# A nanobody against a Micromonospora zinc ribbon protein

The starting design is a 118-residue nanobody set against a recombinase zinc beta ribbon domain-containing protein from Micromonospora, possibly just one domain of it. Every structure and change in binding here is computed, not measured.

Target: MNEDDTGLWLLTDLARCTTCEQYLQPYAAAPCRRFYVCFCHEGLYDAQHLEALVVGFAAAYDRRTATTRPLITYQRWQESTRADLRQHLIRLVEQALVHGPESVELRWTHSGTSVLANQG

Starting design: QVQLQESGGGLVQPGGSLRLSCIASGRTDQIVAVGWFRQVPGKERTFVSGIMFDNDRGYYVNSVKGRFTISRDRAKNTVYLQMNSLKPEDTAVYYCAAILLDTKKPYWGQGTQVTVSS

Predicted starting complex, target first:
Amino acid sequence: MNEDDTGLWLLTDLARCTTCEQYLQPYAAAPCRRFYVCFCHEGLYDAQHLEALVVGFAAAYDRRTATTRPLITYQRWQESTRADLRQHLIRLVEQALVHGPESVELRWTHSGTSVLANQG
Amino acid sequence: QVQLQESGGGLVQPGGSLRLSCIASGRTDQIVAVGWFRQVPGKERTFVSGIMFDNDRGYYVNSVKGRFTISRDRAKNTVYLQMNSLKPEDTAVYYCAAILLDTKKPYWGQGTQVTVSS
Repeated sequence: MNEDDTGLWLLTDLARCTTCEQYLQPYAAAPCRRFYVCFCHEGLYDAQHLEALVVGFAAAYDRRTATTRPLITYQRWQESTRADLRQHLIRLVEQALVHGPESVELRWTHSGTSVLANQG
Repeated sequence: QVQLQESGGGLVQPGGSLRLSCIASGRTDQIVAVGWFRQVPGKERTFVSGIMFDNDRGYYVNSVKGRFTISRDRAKNTVYLQMNSLKPEDTAVYYCAAILLDTKKPYWGQGTQVTVSS
């Protein structure tokens, strides 16, 4: 798939900048300094923050829309490894459209439905 | 701070080739990525191609895939955009922009004109 074989990048091939229309690219400056990179004027997104935003909205959507049986239980979200979180996101989210550092729009895999996940 | 200077633009016939250069000076050790953008008068700059400095992998807008190739020479602090099979719609001022690790704004060059006409 790409150069990073750890699987620690939750949003690879998932997050896309709405300004330049490119997928955000992972960049590790040091072990604790991870970014998603856009070539346009927004530049660098703190990876931990952006990942938390997307995971938080996806988990909330899963809980809200699964009135009888959620796709992923609350306990699985809380206890997931990063590899498991990546699998959870891929099941629920087709694209994460990034409008800015605090503004993402999640397009769900369950056909044709999209929910603006703005502000928190 | 970083300074960028583009060169290599010019007039070329459709189907022709040009190679643009973006020479970086200053704090070049902080560069994360360089992008090429183009601008037609009266319009906003649009993304053309970009290169990540950690792995030299190139990225392209769909309209230039297969025709343009981005690369760099680390020793010369230069990013190249090889433009083949040029079309009249590629006519624009081309700018390079550098994304630095600790800045919130990219650094831009002054631009180089590319004109493709018969």

Numbering runs sequentially along each chain, not by an antibody scheme.

The binder's Ala33, Phe37, Phe47, Met52 and Tyr59 gather around the target's Phe39, and Tyr59 also hydrogen-bonds to the target's Gln25. Binder residues Val32, Met52 and Asp54 lie against the target's Tyr27. In CDR3, Ile99 meets the target's Gly43 and Leu44, Leu101 its Ala29, Arg33 and Phe35, and Pro106 its His41.

Each variant is made from, and compared with, the best design so far. Changes always refer to the binder.

## Gly35Ser, Asp54Ala, Tyr59Phe and Pro106Gly

Q: Is predicted binding better after these changes, or not?

A: Better, yes. In CDR1, Gly35 only grazes the target's Phe39, whereas serine hydrogen-bonds to its backbone. In CDR2, Ala54 keeps the contact with the target's Tyr27 without a charge, and Phe59 gives up the hydrogen bond to Gln25 while still resting on Gln25 and Phe39. Gly106 loses proline's contact with the target's His41. No single change can take the credit, and all four carry forward in the new best design so far.

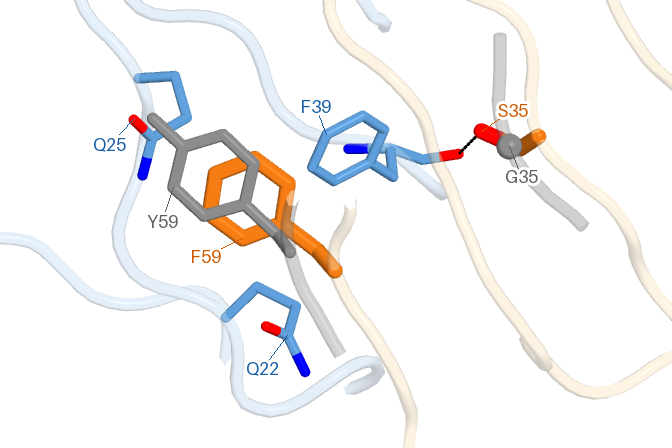
Tyr59Phe and Gly35Ser near the target's Gln22, Gln25 and Phe39, with old side chains gray, new ones orange and target residues blue. Throughout, dashed lines are the polar contacts of just the one model drawn; only those that persist from model to model count as bonds in the text.

## Ala33Val

Q: How is modelled binding affected by Ala33Val?

A: It isn't, really. Either side chain at this CDR1 position touches the target's Phe39, so valine apparently fits without adding anything. Alanine stays.

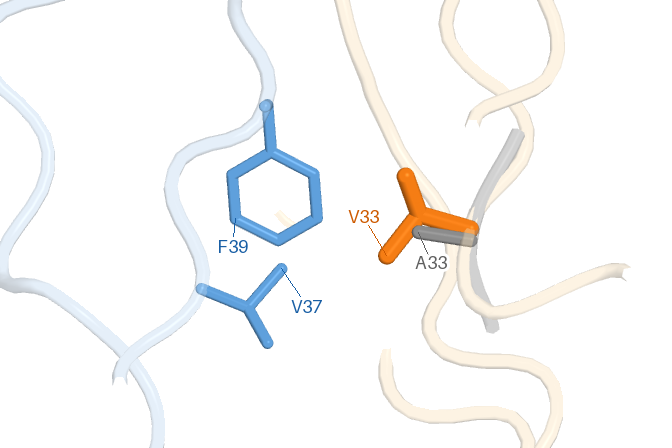
Ala33Val beside the target's Val37 and Phe39.

## Ala33Leu

Q: If you tried Ala33Leu, what outcome would you anticipate?

A: A predicted decline. Leucine reaches the target's Val37 as well as Phe39, but the binder's Ile99 loses Phe39, and its Lys104 comes near the target's like-charged Arg33. Leucine may be large enough to disturb its neighbours, and it is dropped.

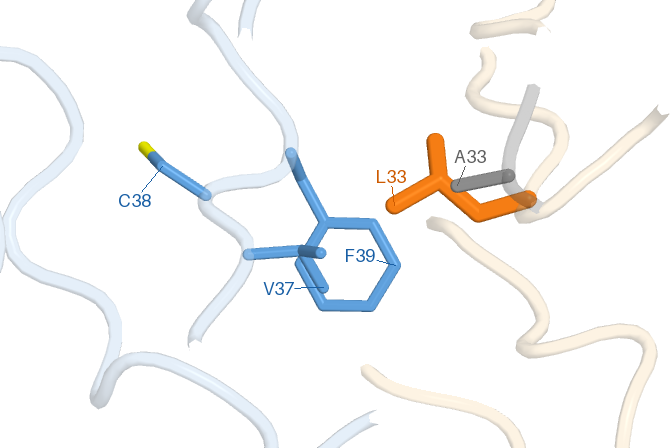
Ala33Leu with the target's Val37, Cys38 and Phe39.

## Met52Arg

Q: For Met52Arg, which way does computed binding move?

A: Sharply downward, with no reliable placement on the target. Met52 in CDR2 spans the target's Gln25, Tyr27, Val37 and Phe39. That largely nonpolar patch probably cannot compensate for burying arginine's charge, so methionine stays.

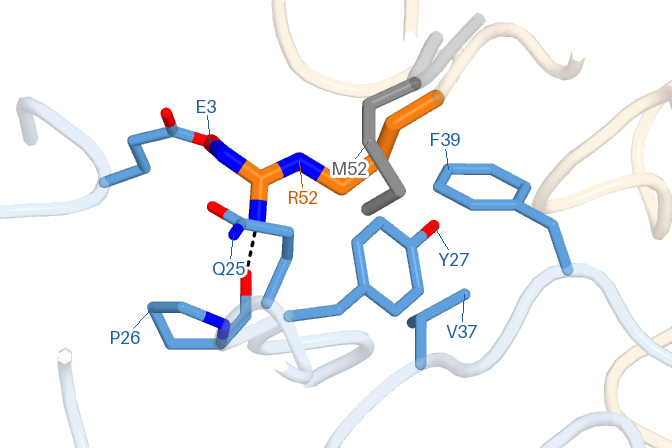
Met52Arg amid the target's Gln25, Tyr27, Val37 and Phe39.

## Ile99Ala

Q: Is predicted binding preserved, improved or reduced following Ile99Ala?

A: Reduced. Isoleucine sits against the target's Phe39, Gly43 and Leu44, while alanine only brushes Cys38, Gly43 and Leu44. The shorter side chain likely leaves a gap, and it is not kept.

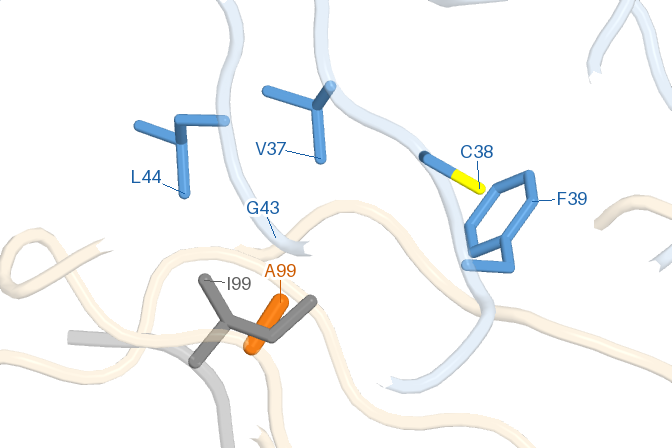
Ile99Ala near the target's Cys38, Phe39, Gly43 and Leu44.

## Gly50Pro, Ala54Trp, Phe59Leu and Leu101Thr

Q: Might this variant be expected to bind more poorly?

A: Yes, much poorer binding is expected. In CDR2, Pro50 presses on the target's Phe39, which glycine hardly touches, and Trp54 adds Gln25, Val37 and a hydrogen bond to the Pro26 backbone. However, Leu59 loses the target's Phe39, Thr101 loses Ala29 and Phe35, and the binder's Met52 leaves Tyr27 and Val37. The lost nonpolar contacts may outweigh the gains. None of the changes is kept.

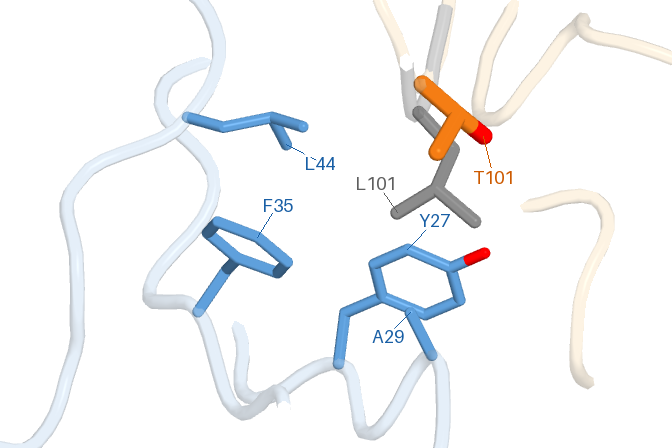
Leu101Thr with the target's Tyr27, Ala29, Phe35 and Leu44.

## Val32Pro

Q: Does Val32Pro make for better predicted binding, or not?

A: Not. It's worse. Val32 in CDR1 touches the target's Tyr27, Val37 and Leu44, and proline keeps only the first two. Its ring may also constrain the loop unfavorably. Valine stays.

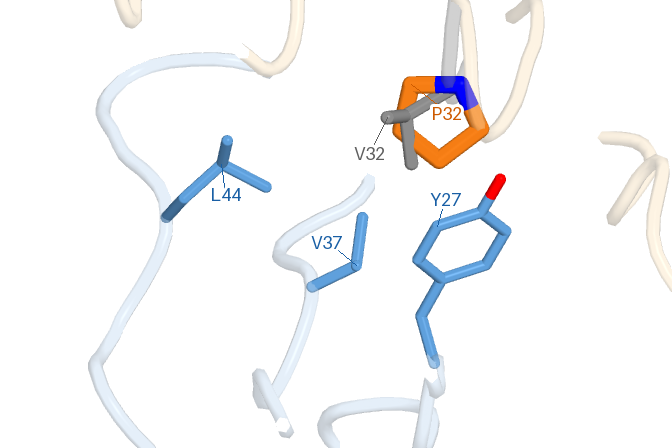
Val32Pro against the target's Tyr27, Val37 and Leu44.

## Val32Phe, Gly50Glu, Ile99Leu and Leu101Asp

Q: How do these changes affect modelled binding?

A: Very negatively, and no dependable complex emerges. Glu50 brings a charge beside the target's Phe39, and Asp101 replaces the leucine covering Ala29 and Phe35. Phe32 and Leu99 reshape the side chains that meet the target's Leu44. Any of these could contribute, and all are discarded.

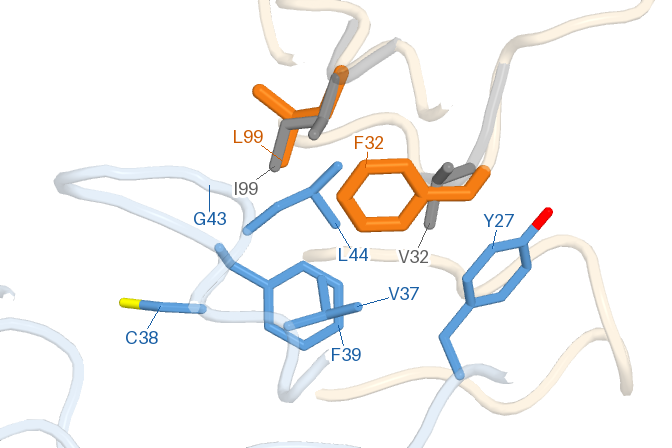
Ile99Leu and Val32Phe, laid onto the earlier design's pose, near the target's Tyr27, Val37, Phe39 and Leu44.

## Val32Ser, Ala33Gly, Ile51Leu and Leu100Met

Q: What would you anticipate from these changes together?

A: A steep predicted decline, with the binder's position left uncertain. Ser32 and Gly33 remove nonpolar surface that lay on the target's Tyr27, Val37, Leu44 and Phe39. That seems the likelier cause, since Ile51 and Leu100 scarcely touch the target, but the effects cannot be separated. The variant is set aside.

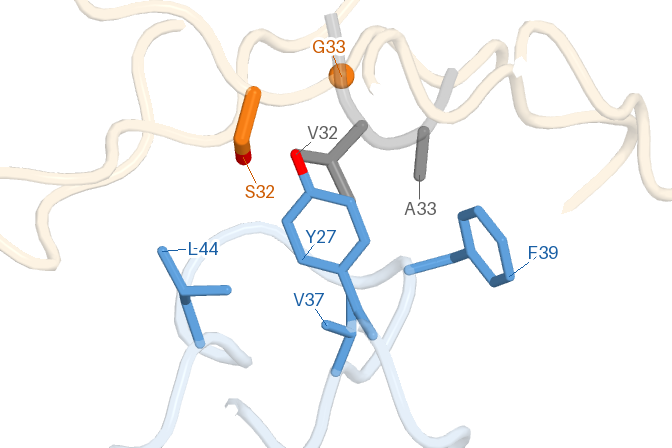
Val32Ser and Ala33Gly by the target's Tyr27, Val37, Phe39 and Leu44.

## Phe59Leu

Q: In which direction does Phe59Leu alone shift computed binding?

A: Downward. Leucine still meets the target's Gln25 and Phe39, and the binder's Arg57 gains a hydrogen bond to Gln25, though its Leu101 loses the target's Phe35. The contacts give no clear explanation, but a flat ring may fit here better. Phenylalanine stays.

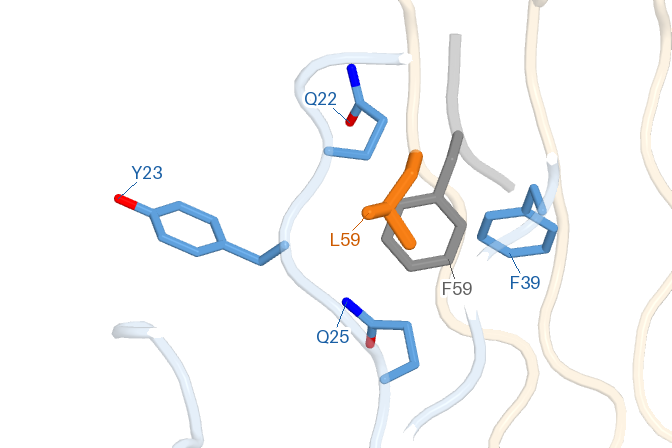
Phe59Leu near the target's Gln22, Gln25 and Phe39.

## Gln30Ser, Ser35Gly, Phe59Tyr and Lys104Leu

Q: Do these changes preserve, improve or reduce predicted binding?

A: They greatly reduce it. Position 30 makes no lasting contact either way. Tyr59 regains its hydrogen bond to the target's Gln25, and Leu104 finds Phe35 and Leu44, but Gly35 loses the bond to the Phe39 backbone. Two earlier changes are undone here, suggesting that Ser35, Phe59 or both matter, though neither is isolated. Nothing carries forward.

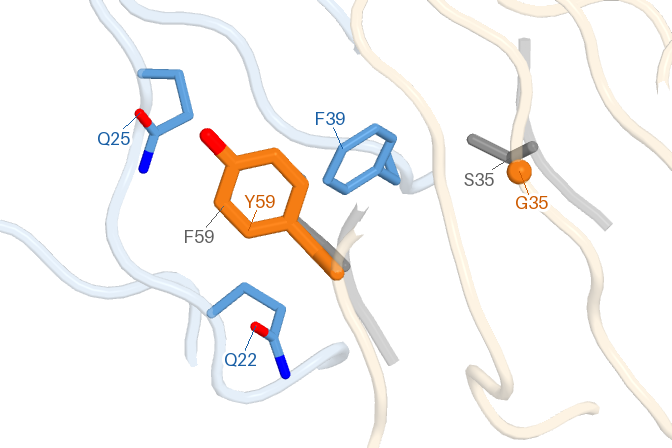
Phe59Tyr and Ser35Gly with the target's Gln22, Gln25 and Phe39.

## Ile99Pro

Q: Might Ile99Pro be expected to weaken binding?

A: Yes, weaker binding is expected. Proline keeps the target's Leu44 but loses Phe39 and Gly43. Like alanine, it probably fills too little of the space, so isoleucine stays.

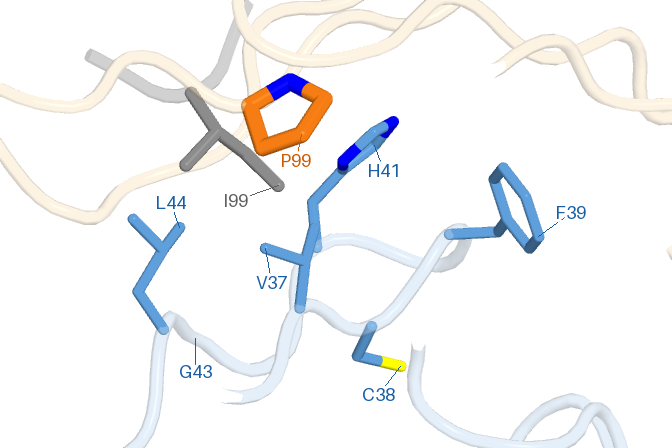
Ile99Pro near the target's Phe39, Gly43 and Leu44.

## Lys104Gly

Q: Is modelled binding better after Lys104Gly, or not?

A: Not better; about the same. This CDR3 lysine has no consistent target contact. Glycine forms a backbone-to-backbone hydrogen bond with the target's Leu44, but greater loop flexibility may offset it. Lysine stays.

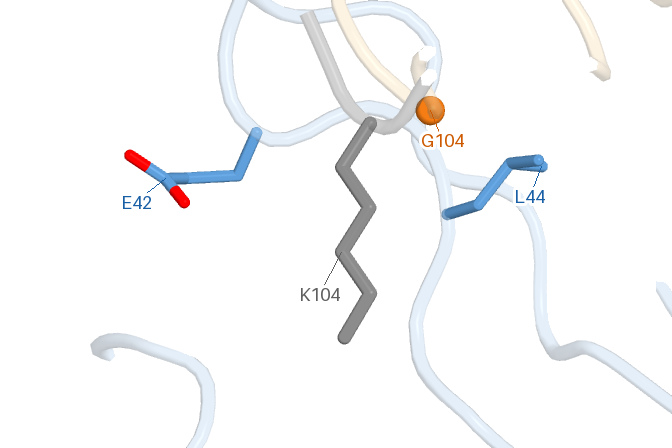
Lys104Gly beside the target's Glu42 and Leu44.

## Val32Trp, Phe59Thr, Lys104His and Lys105Asn

Q: How is predicted binding affected by this combination?

A: Very negatively, and the binder finds no convincing position. Neither lysine holds the target steadily, so suspicion falls on Trp32, which may crowd the target's Tyr27, Val37 and Leu44, and on Thr59, which removes the ring against Gln25 and Phe39. All four are dropped.

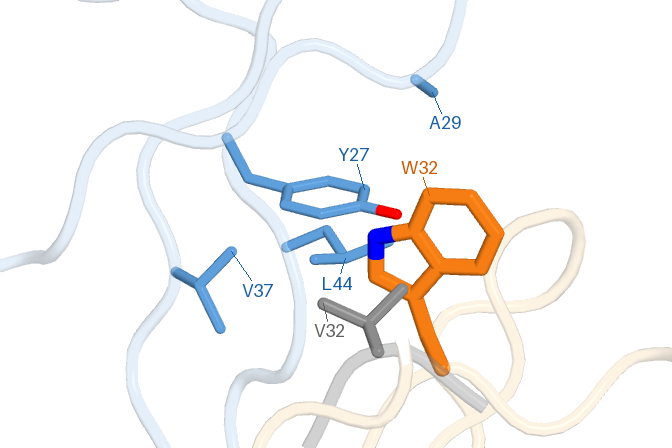
Val32Trp among the target's Tyr27, Ala29, Val37 and Leu44.

## Ser35Asp, Gly50Arg, Ala54Pro and Ile99Gln

Q: If you tried these changes, what would you expect?

A: A large computed decline, again without a trustworthy complex. Asp35, Arg50 and Gln99 put charged or polar groups around the target's Phe39, where shedding water is probably costly. Pro54 may also bend the loop beside the target's Tyr27. The blame cannot be divided, and none is kept.

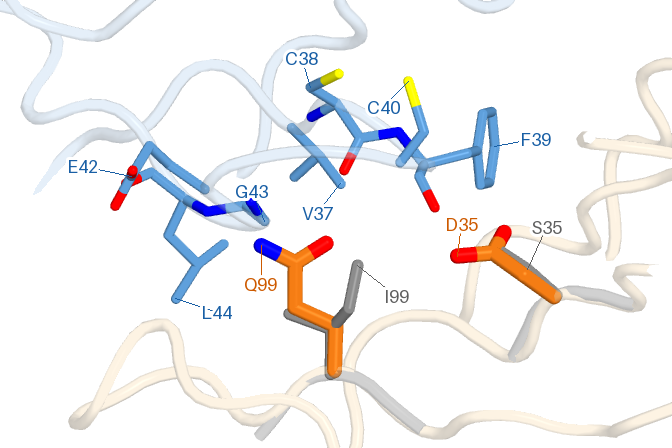
Ile99Gln and Ser35Asp, laid onto the earlier design's pose, near the target's Phe39, Gly43 and Leu44.

## Lys104Asn

Q: For Lys104Asn, what is the direction of any predicted change in binding?

A: There is essentially none. Asparagine, like lysine, makes no lasting target contact. A salt bridge appears between the binder's Asp102 and the target's Arg33 without evident benefit, perhaps because water competes for both charges. Lysine stays.

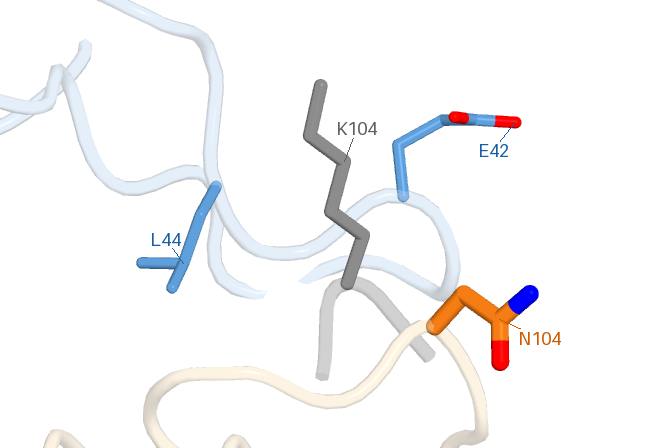
Lys104Asn near the target's Glu42 and Leu44.

## Gly50Asp

Q: Is modelled binding preserved, improved or reduced following Gly50Asp?

A: Greatly reduced, with no reliable binding position. Gly50 just skims the target's Phe39, and aspartate likely forces both bulk and charge into a tight nonpolar space. Every variant replacing this glycine fares much worse, but only this one changes it alone. Glycine stays.

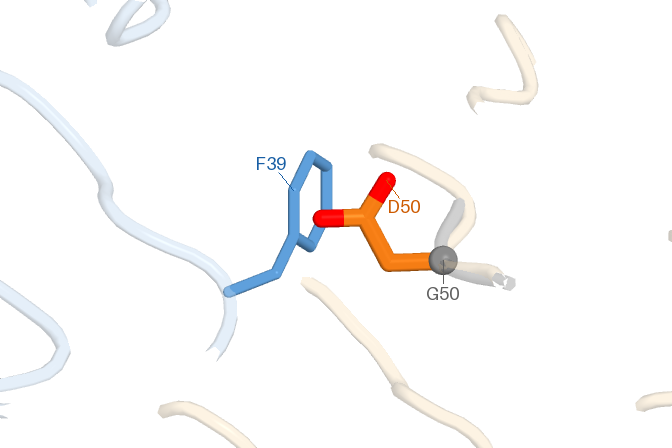
Gly50Asp, laid onto the earlier design's pose, beside the target's Phe39.

## Ile99His

Q: Might the Ile99His variant be expected to bind more poorly?

A: Yes, far more poorly in the prediction. Histidine touches the target's His41 and Leu44 but gives up Phe39 and Gly43. A flat, polar ring seems a poor substitute for isoleucine's branched hydrocarbon, and it is dropped.

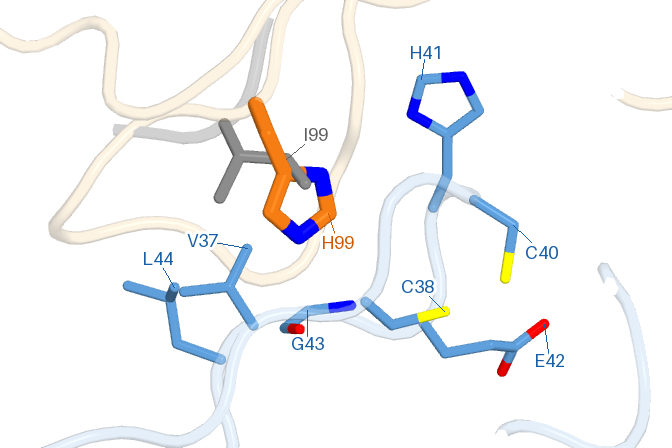
Ile99His with the target's His41, Gly43 and Leu44.

## Leu100Phe

Q: Is computed binding better after Leu100Phe, or not?

A: Better, yes. Both side chains at this CDR3 position merely graze the target's Leu44, so direct contact does not explain the gain. Elsewhere, the binder's Ser35 and Phe37 settle against the target's Phe39, Phe37 takes over Cys20 from the binder's Phe47, and Met52 loses the target's Tyr27. Similar shifts occur in poorer variants, so the cause remains uncertain, though phenylalanine may steady the loop. The change carries forward.

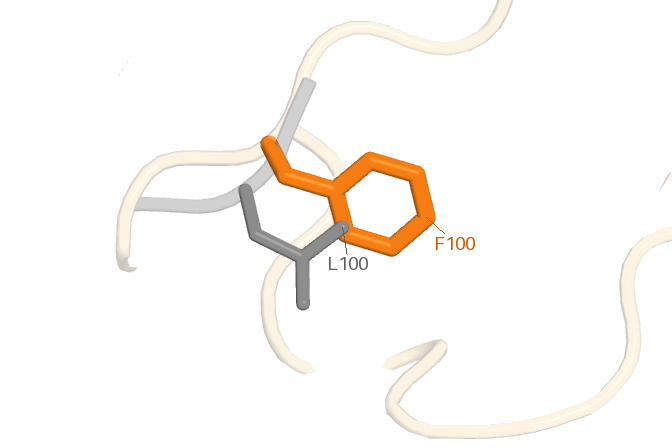
Leu100Phe, with no target residue close enough to be drawn.

## What this target asks of a binder

The best design overall carries Gly35Ser, Asp54Ala, Tyr59Phe, Leu100Phe and Pro106Gly. It is predicted to bind far better than the start, with a confidently modelled interface.

Final design: QVQLQESGGGLVQPGGSLRLSCIASGRTDQIVAVSWFRQVPGKERTFVSGIMFANDRGFYVNSVKGRFTISRDRAKNTVYLQMNSLKPEDTAVYYCAAIFLDTKKGYWGQGTQVTVSS

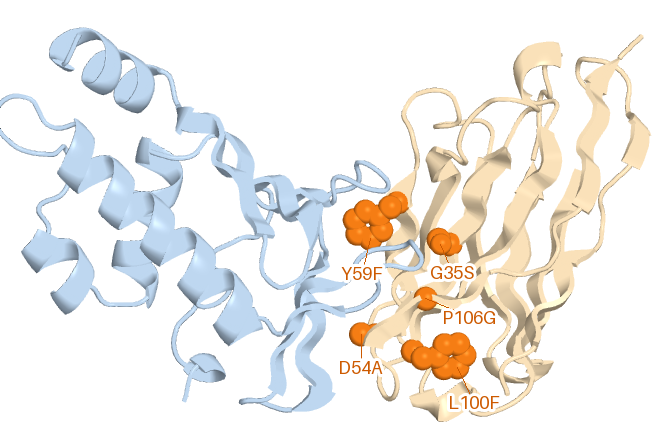
The whole final complex, with the target pale blue, the binder pale orange and side chains that differ from the start as orange spheres.

The predictions favor a snug, mostly nonpolar enclosure for the target's Phe39, built from the binder's Ala33, Ser35, Phe37, Phe47, Met52, Phe59 and Ile99. They favor a small side chain at 33, glycine at 50, methionine over arginine at 52, phenylalanine over leucine at 59, and isoleucine at 99. Ser35 adds a hydrogen bond to the target's backbone, though its benefit is never tested alone.

Around this centre, the binder's Val32 and Ala54 cover the target's Tyr27, Leu101 covers Ala29 and Phe35, and Phe100 seems to help indirectly. In the final model, the backbones of binder residues 104 and 106 hydrogen-bond to the target's Leu44 and His41 respectively, and the binder's Trp108 also bonds to His41. Position 104 tolerates glycine or asparagine.

The predictions argue against charge at binder positions 50 and 52, a side chain as large as leucine at 33, proline at 32, and a smaller or polar residue at 99.